Interviewer: The target is a heavy-metal-associated domain-containing protein from Prolixibacteraceae: MERVVLKTDLSCPHCIKKVEPILKSEKGVIDYSIDLNHPEKRITISSEEININNLIANIERVGYKAERV

The starting antibody Fv, numbered sequentially along its heavy (H:) and light (L:) chains, is: VH: QVQLVQSGAEVKKPGASVKVSCKASGYTFKSYNINWVRQATGQGLEWMGWIPPDSGRTGYAQKFQGRVTMTRNTSISTAYMELSSLRSEDTAVYYCARGPGFHWADALGYWGQGTTVTVSS VL: QSVLTQPPSVSAAPGQKVTISCSGSSSNLEYFDVSWYQQLPGTAPKLLIYDDDDRPSGIPDRFSGSKSGTSATLGITGLQTGDEADYYCGTDFLSGTPTWVFGGGTKLTVL

Structure prediction before any mutation:
């Protein structure tokens, strides 16, 4: 079990609607939380052997940036 | 104002390669993805792939995997699509399109004027 | 090939309403937002609708979008002869590597 933290440019609840389908469908993501109250707009992910680069690419596809902290 | 200006029409023989450019202006180039879409005469739109200019992490439609290369030069705000091993079925208008990006309002919100590529012997 | 199905053509008289359907699957339209594009003869496509039902600035409100389950609909009211064009739906498929797909297109004739 690994913990991965992404900082993002997510800004609103609508942004969550665009990103959540990606997180729910990605193999290896066991659980996640999105903290829009944090200044870095963090996604915290509990995972087993995820392709973090694919996840970042899918987030970029829907118009948001993500970077591993 | 957002503008995507593509390179001019190309005539190629089967087996050759073509490289189409797409120069962007009026926005922060790194903030928006560039998609490549083609359309043969009388046919529908066919997505070829995309490149996020910041990361450079390309994604290609399976049909073009191994024949297409998408690149960009961020210093001149220009994206490129190169298609190799051309055949007559590749005769089409090739479009670049911006989106989505930092502003989530645009799926494929802005399009270049199109580049006609004709493949004939 | 498109995994999004549209009728090949629709027609109506000026002033009337038409709808254009876009049928997909649980792996694309149900999960991911639809956008619609207008292509006038001899021109590049133009975005009409994004995020299922939102209009970009400059698109009149007689164009509308909706989505239910695996089906999306573009509505056009108050038809004008200038609306005669090809219309495409598009959506993402974001499982694994990112992919985009267009519907096959619908030719609107205004008679």
């Amino acid at each position: 079990m690994e913990r991965v933290v992404l900082k993002t440019d997510l800004s609103c609840p609508h942004c969550i609607k665009k990103v959540e389908p990606i997180l729910k469908s990605e193999k290896g993501v066991i659980d996640y939380s999105i903290d829009l109250n944090h200044p870095e707009k963090r996604i915290t992910i509990s995972s087993e052997e995820i392709n973090i680069n694919n996840l970042i690419a899918n987030i970029e596809r829907v118009g948001y940036k993500a970077e591993r902290v | 104002q957002v503008q995507l200006v593509q390179s001019g029409a190309e005539v190629k023989k089967p087996g050759a390669s073509v490289k189409v450019s797409c120069k962007a202006s009026g926005y922060t180039f790194k903030s928006y993805n560039i998609n490549w879409v083609r359309q043969a005469t009388g046919q529908g739109l066919e997505w070829m792939g995309w490149i996020p200019p910041d990361s450079g992490r390309t994604g290609y439609a399976q049909k073009f995997q191994g024949r297409v290369t998408m690149t960009r030069n961020t210093s001149i705000s220009t994206a490129y699509m190169e298609l190799s091993s051309l055949r007559s079925e590749d005769t089409a208008v090739y479009y670049c399109a911006r989106g989505p990006g930092f502003h989530w309002a645009d799926a494929l919100g802005y399009w270049g004027q199109g580049t006609t590529v004709t493949v004939s012997s | 090939q498109s995994v999004l199905t549209q009728p090949p053509s629709v027609s109506a008289a000026p002033g009337q309403k038409v709808t254009i359907s876009c049928s997909g699957s649980s792996s694309n339209l149900e999960y991911f937002d639809v956008s619609w594009y207008q292509q006038l003869p001899g021109t590049a496509p133009k975005l009409l609708i994004y995020d299922d039902d939102d209009r970009p600035s400059g698109i009149p409100d007689r164009f509308s979008g909706s989505k239910s389950g695996t089906s999306a609909t573009l509505g056009i009211t108050g038809l004008q002869t200038g609306d005669e064009a090809d219309y495409y739906c598009g959506t993402d498929f974001l499982s694994g590597t990112p992919t985009w797909v267009f519907g096959g297109g619908t030719k609107l004739t205004v008679l």

Designer: All structures and binding effects here are computed predictions, and confirming them would take experiments.

Interviewer: What does H:W50→K + L:D51→T do?

Designer: It ranks lower than the start, which remains the running best. CDR-H2 trades an aromatic ring for a positive charge, and CDR-L2 loses an acid. Neither design has a reliable placement on the target, so contacts cannot explain the drop.

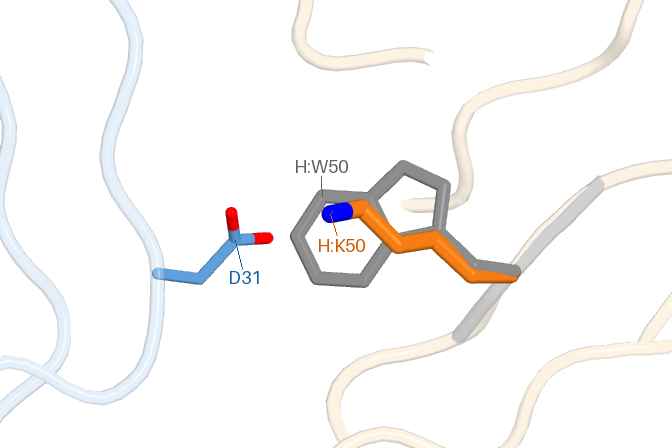
H:W50→K near target D31, with the old binder laid onto the new pose; close-ups show old side chains gray, new ones orange and target residues blue. Throughout, dashed lines are the polar contacts of just the one model drawn; the text counts only contacts that most of the models share.

Interviewer: And L:Y31→L + L:D92→F?

Designer: Predicted binding is far stronger, making this the running best. The complex now has a defined pose, with L:L31 in CDR-L1 against target P21 and L:F92 in CDR-L3 against target V62. Nonpolar side chains plausibly suit these nonpolar helix residues, though neither substitution is tested alone.

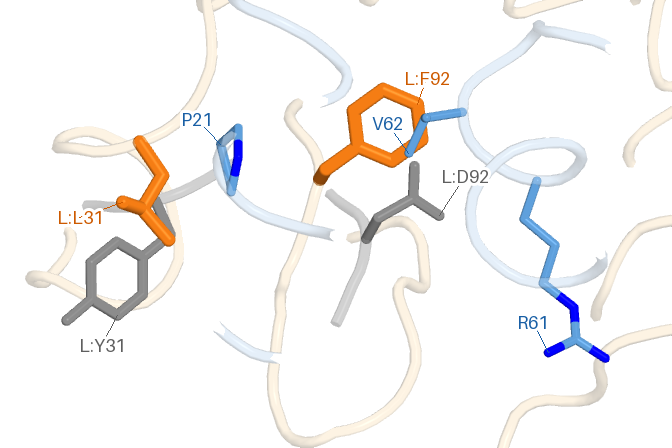
L:Y31→L + L:D92→F with target P21, R61 and V62.

Interviewer: How about H:P52→K + H:P100→Y?

Designer: That ranks far lower. In the running best, H:P52 in CDR-H2 rests on target E60 and H:P100 in CDR-H3 on target V62, whereas the variant cannot be placed reliably. Either compact proline may help shape its loop.

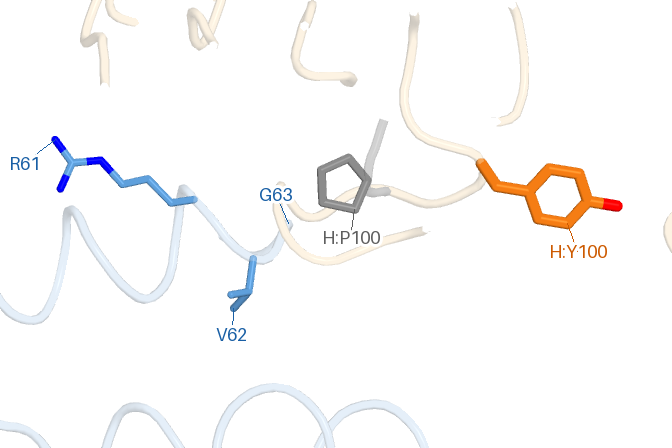
H:P100→Y laid onto the earlier design's pose, with target R61, V62 and G63.

Interviewer: What about L:P98→V?

Designer: It is predicted to boost binding and is carried forward. Valine keeps proline's packing against target I22, N58, R61 and V62, and adds backbone hydrogen bonds to N58 and R61. Unlike proline, it has a backbone NH to donate, which may help CDR-L3 settle against the helix. Nearby, L:G96 gains a backbone bond to target N54, although some packing elsewhere is lost.

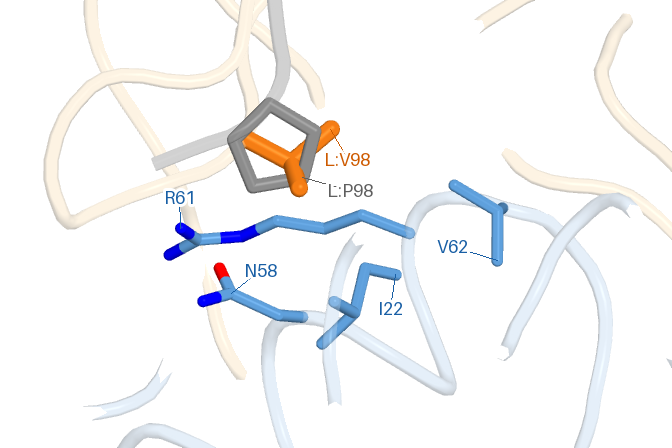
L:P98→V with target I22, N58, R61 and V62.

Interviewer: How does H:F102→R fare?

Designer: It ranks about the same, so phenylalanine stays. The ring lies against target G63, Y64 and K65. Arginine adds a backbone-to-backbone bond with G63, but loses Y64 and brings positive charge near K65. These effects may cancel.

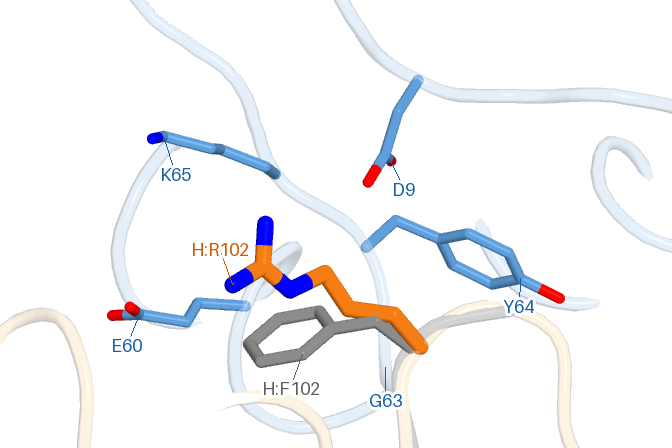
H:F102→R with target G63, Y64 and K65.

Interviewer: And H:R57→F?

Designer: Predicted binding is weaker. This CDR-H2 arginine touches target A57 and forms a salt bridge with target E60, while phenylalanine finds no lasting contact. Losing the charge pair is a likely cause, and H:F102 also leaves target K65.

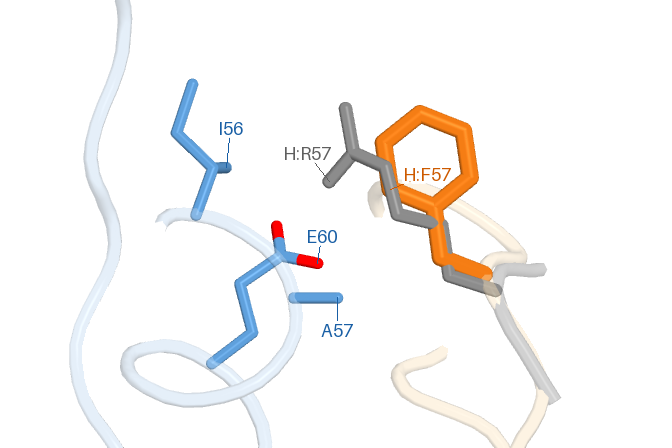
H:R57→F with target I56, A57 and E60.

Interviewer: What happens with L:D33→I + L:G96→R?

Designer: The design ranks far lower. L:33 loses a faint contact with target H14, while L:R96 keeps the backbone bonds to target N54 and N58. Both H:N33 and L:V98 lose hydrogen bonds with target R61, so the harm may be indirect.

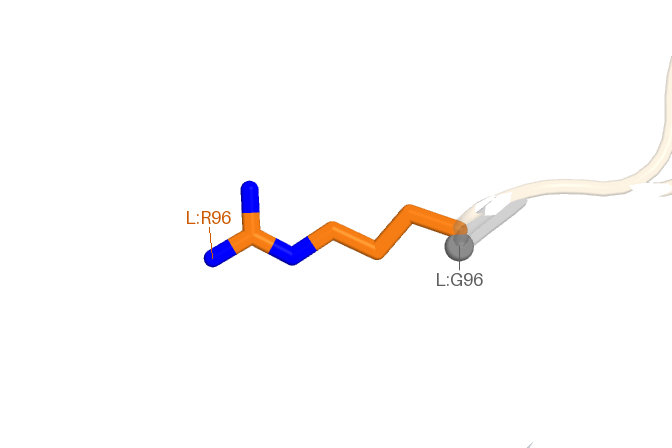
L:G96→R, with no target residue close enough to draw.

Interviewer: And H:F102→P + L:T97→N?

Designer: Predicted binding is essentially unchanged, and the running best stands. Proline retains only target Y64 from the ring's contacts, while H:D54 gains packing on target K65, perhaps compensating. Either residue at L:97 only grazes the target.

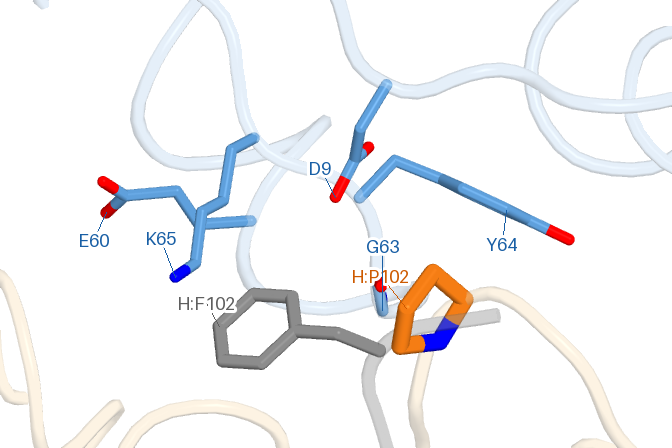
H:F102→P with target G63, Y64 and K65.

Interviewer: Where does H:N33→Q + L:G96→Q land?

Designer: About level, so neither is kept. Both amides at H:33, in CDR-H1, bond to the backbone of target R61, and L:Q96 preserves glycine's backbone bonds. L:V98 loses its bond to R61 without an evident net cost.

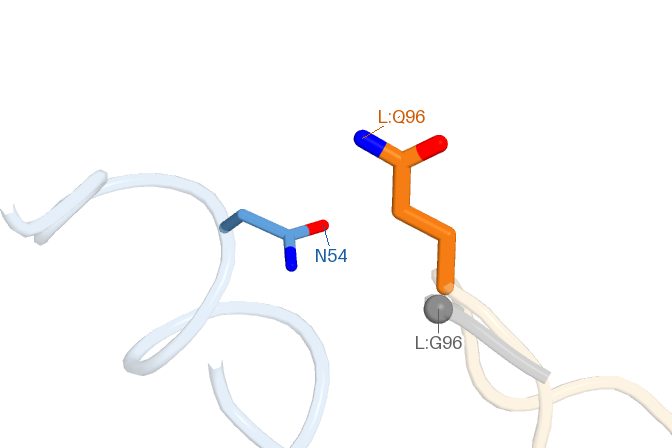
L:G96→Q with target N54.

Interviewer: What about H:P52→R + L:G96→H?

Designer: The pair is predicted to diminish binding. Where proline simply rests on target E60, arginine adds a salt bridge and bonds to the target backbone at E60 and Y64. Histidine adds packing on target N54. However, H:D54 loses its salt bridge to target K65, and H:S55 and L:V98 lose hydrogen bonds to target E60 and R61, respectively. The new contacts may displace a better network.

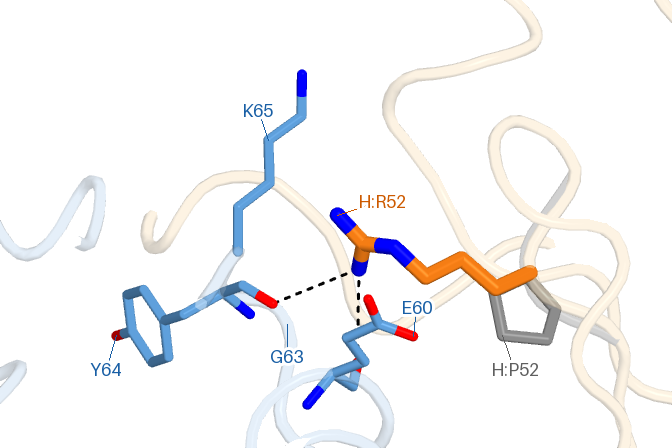
H:P52→R with target E60, G63, Y64 and K65.

Interviewer: And L:D33→M + L:V98→I?

Designer: It ranks lower. Methionine grazes target H14 as aspartate does, and isoleucine reproduces valine's contacts. Apart from H:F102 leaving target K65, the contacts offer little explanation.

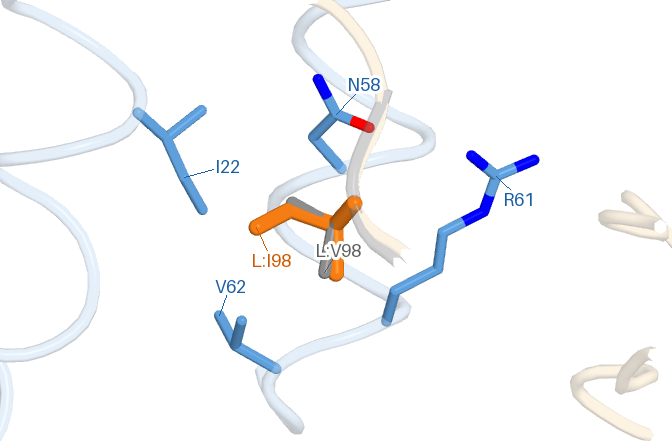
L:V98→I with target I22, N58, R61 and V62.

Interviewer: What does H:F102→P + H:W104→S do?

Designer: It ranks higher and becomes the running best. In CDR-H3, a tryptophan with no stable contact gives way to a serine whose backbone bonds to target K18. Proline again keeps target Y64 while H:D54 packs against target K65, and H:H103 loses its bond to target D9. The earlier design with this proline ranks level, which points toward the serine without isolating it.

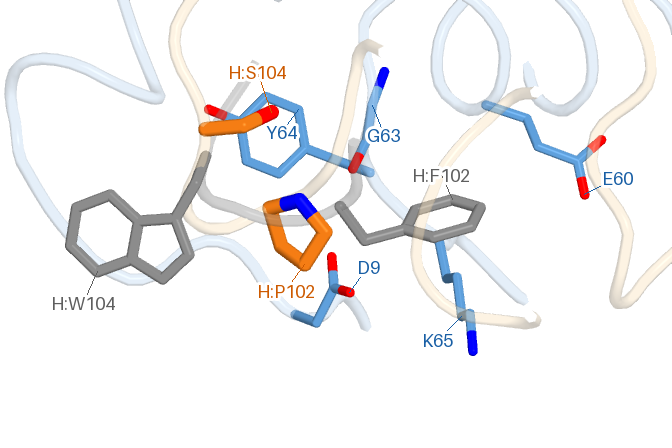
H:F102→P + H:W104→S with target D9, G63, Y64 and K65.

Interviewer: How about H:G101→H + L:D33→M?

Designer: Predicted binding is weaker. In the new running best, L:D33 forms a salt bridge with target K17, which methionine trades for packing on target H14. H:H101 loses glycine's light touch on target G63, and L:L94 leaves target P21. The lost charge pair may contribute.

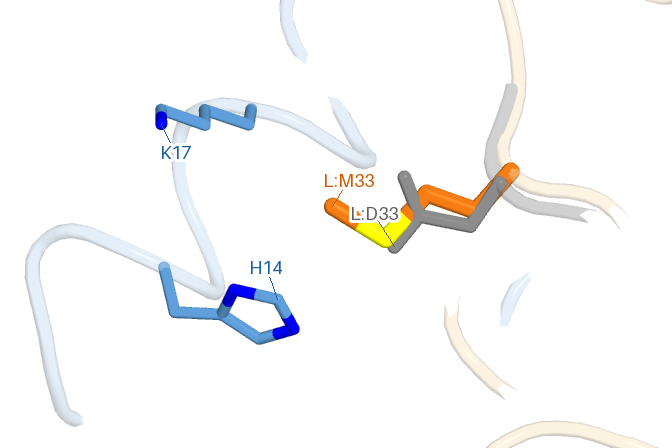
L:D33→M with target H14 and K17.

Interviewer: And H:P52→H + L:T97→G?

Designer: This design ranks lower. Histidine still meets target E60, and L:97 remains marginal. Yet H:D54 loses packing on target K65, and L:G96 loses its bond to target N54. Removing a proline and adding a glycine could loosen these loops.

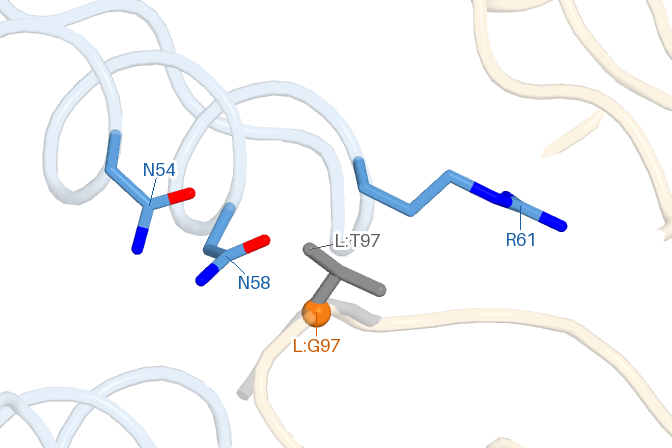
L:T97→G with target N54, N58 and R61.

Interviewer: What comes of H:G59→Y + H:P100→Y?

Designer: They are predicted to diminish binding. H:Y59 packs against target R61, which glycine hardly reaches, but H:T58 and L:V98 lose their backbone bonds to it. H:Y100 gives up proline's contact with target V62. New light-chain salt bridges to target K18 apparently do not compensate.

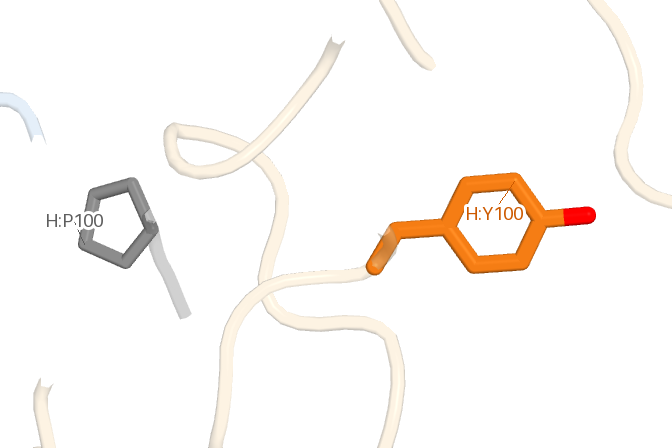
H:P100→Y, with the old binder laid onto the new pose and no target residue close enough to draw.

Interviewer: And L:F92→D + L:V98→I?

Designer: Predicted binding is far weaker. Aspartate scarcely reaches target V62, where phenylalanine packs, and isoleucine loses the backbone bond to target R61. The other design with L:I98 falls less, so an acid facing nonpolar V62 is the likelier problem, though the backgrounds differ.

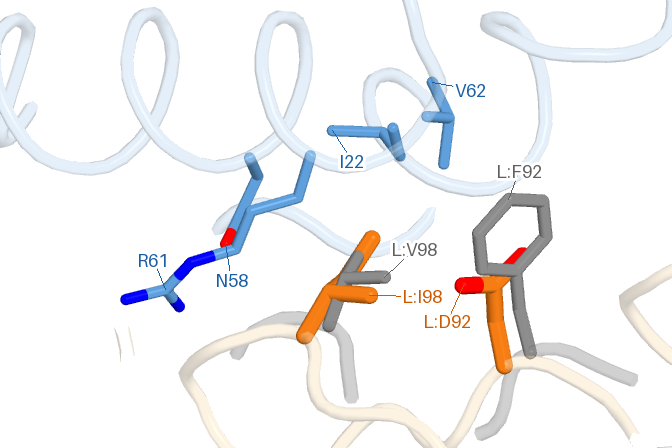
L:F92→D + L:V98→I with target I22, N58, R61 and V62.

Interviewer: What about H:R57→Y + L:L94→Q?

Designer: It ranks lower. Tyrosine touches target A57 but forfeits the salt bridge with target E60. Glutamine swaps leucine's packing on target P21 for a hydrogen bond to target S25. L:L31 also leaves P21, so weaker cover of that nonpolar spot may add to the cost.

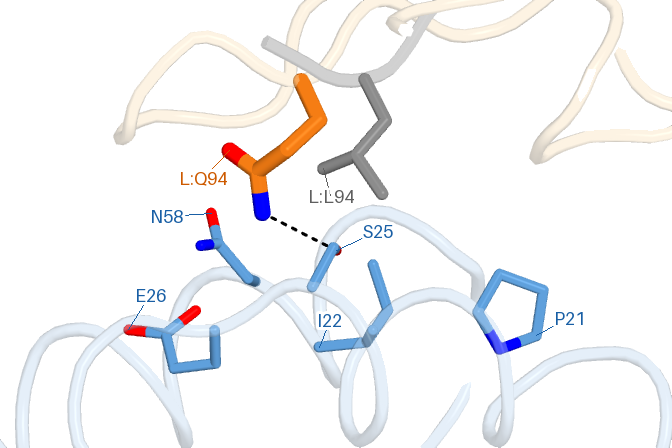
L:L94→Q with target P21, I22 and S25.

Interviewer: Which design ranks highest overall?

Designer: The one carrying L:Y31→L + L:D92→F + L:P98→V + H:F102→P + H:W104→S. It ranks far higher than the start and has a confidently predicted interface: VH: QVQLVQSGAEVKKPGASVKVSCKASGYTFKSYNINWVRQATGQGLEWMGWIPPDSGRTGYAQKFQGRVTMTRNTSISTAYMELSSLRSEDTAVYYCARGPGPHSADALGYWGQGTTVTVSS VL: QSVLTQPPSVSAAPGQKVTISCSGSSSNLELFDVSWYQQLPGTAPKLLIYDDDDRPSGIPDRFSGSKSGTSATLGITGLQTGDEADYYCGTFFLSGTVTWVFGGGTKLTVL

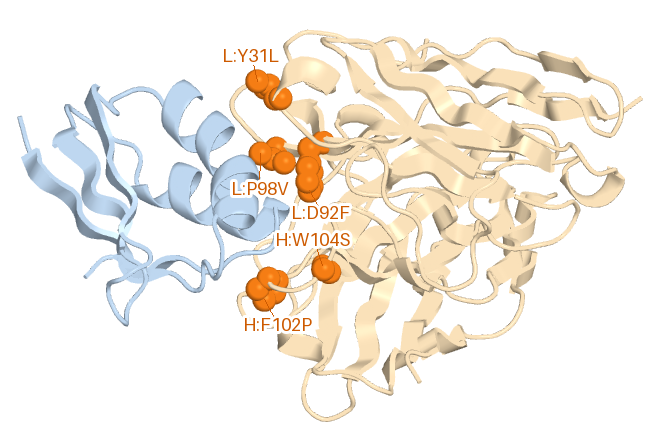
The whole final complex, with the target pale blue, the binder pale orange and side chains that differ from the start as orange spheres.

Interviewer: What does this target want from a binder?

Designer: The predictions favor nonpolar side chains against its helices: L:L31, L:F32 and L:L94 on target P21, L:V98 on target I22, and L:F92 and H:P100 on target V62. H:W50 lies against target R61, which also hydrogen-bonds with H:N33, H:T58 and L:V98.

Around these, they favor complementary charges, with H:R57 facing target E60, and H:D54, H:D106 and L:D33 facing target K65, K18 and K17, respectively. Compact residues suit the loops, including prolines at H:52 and H:102 and backbone bonding from L:G96 and H:S104.

They disfavor designs with aromatics at H:57, bulky replacements for H:P52 or H:P100, an acid at L:92, isoleucine at L:98 or nonpolar residues at L:33, although most of that evidence comes from paired substitutions.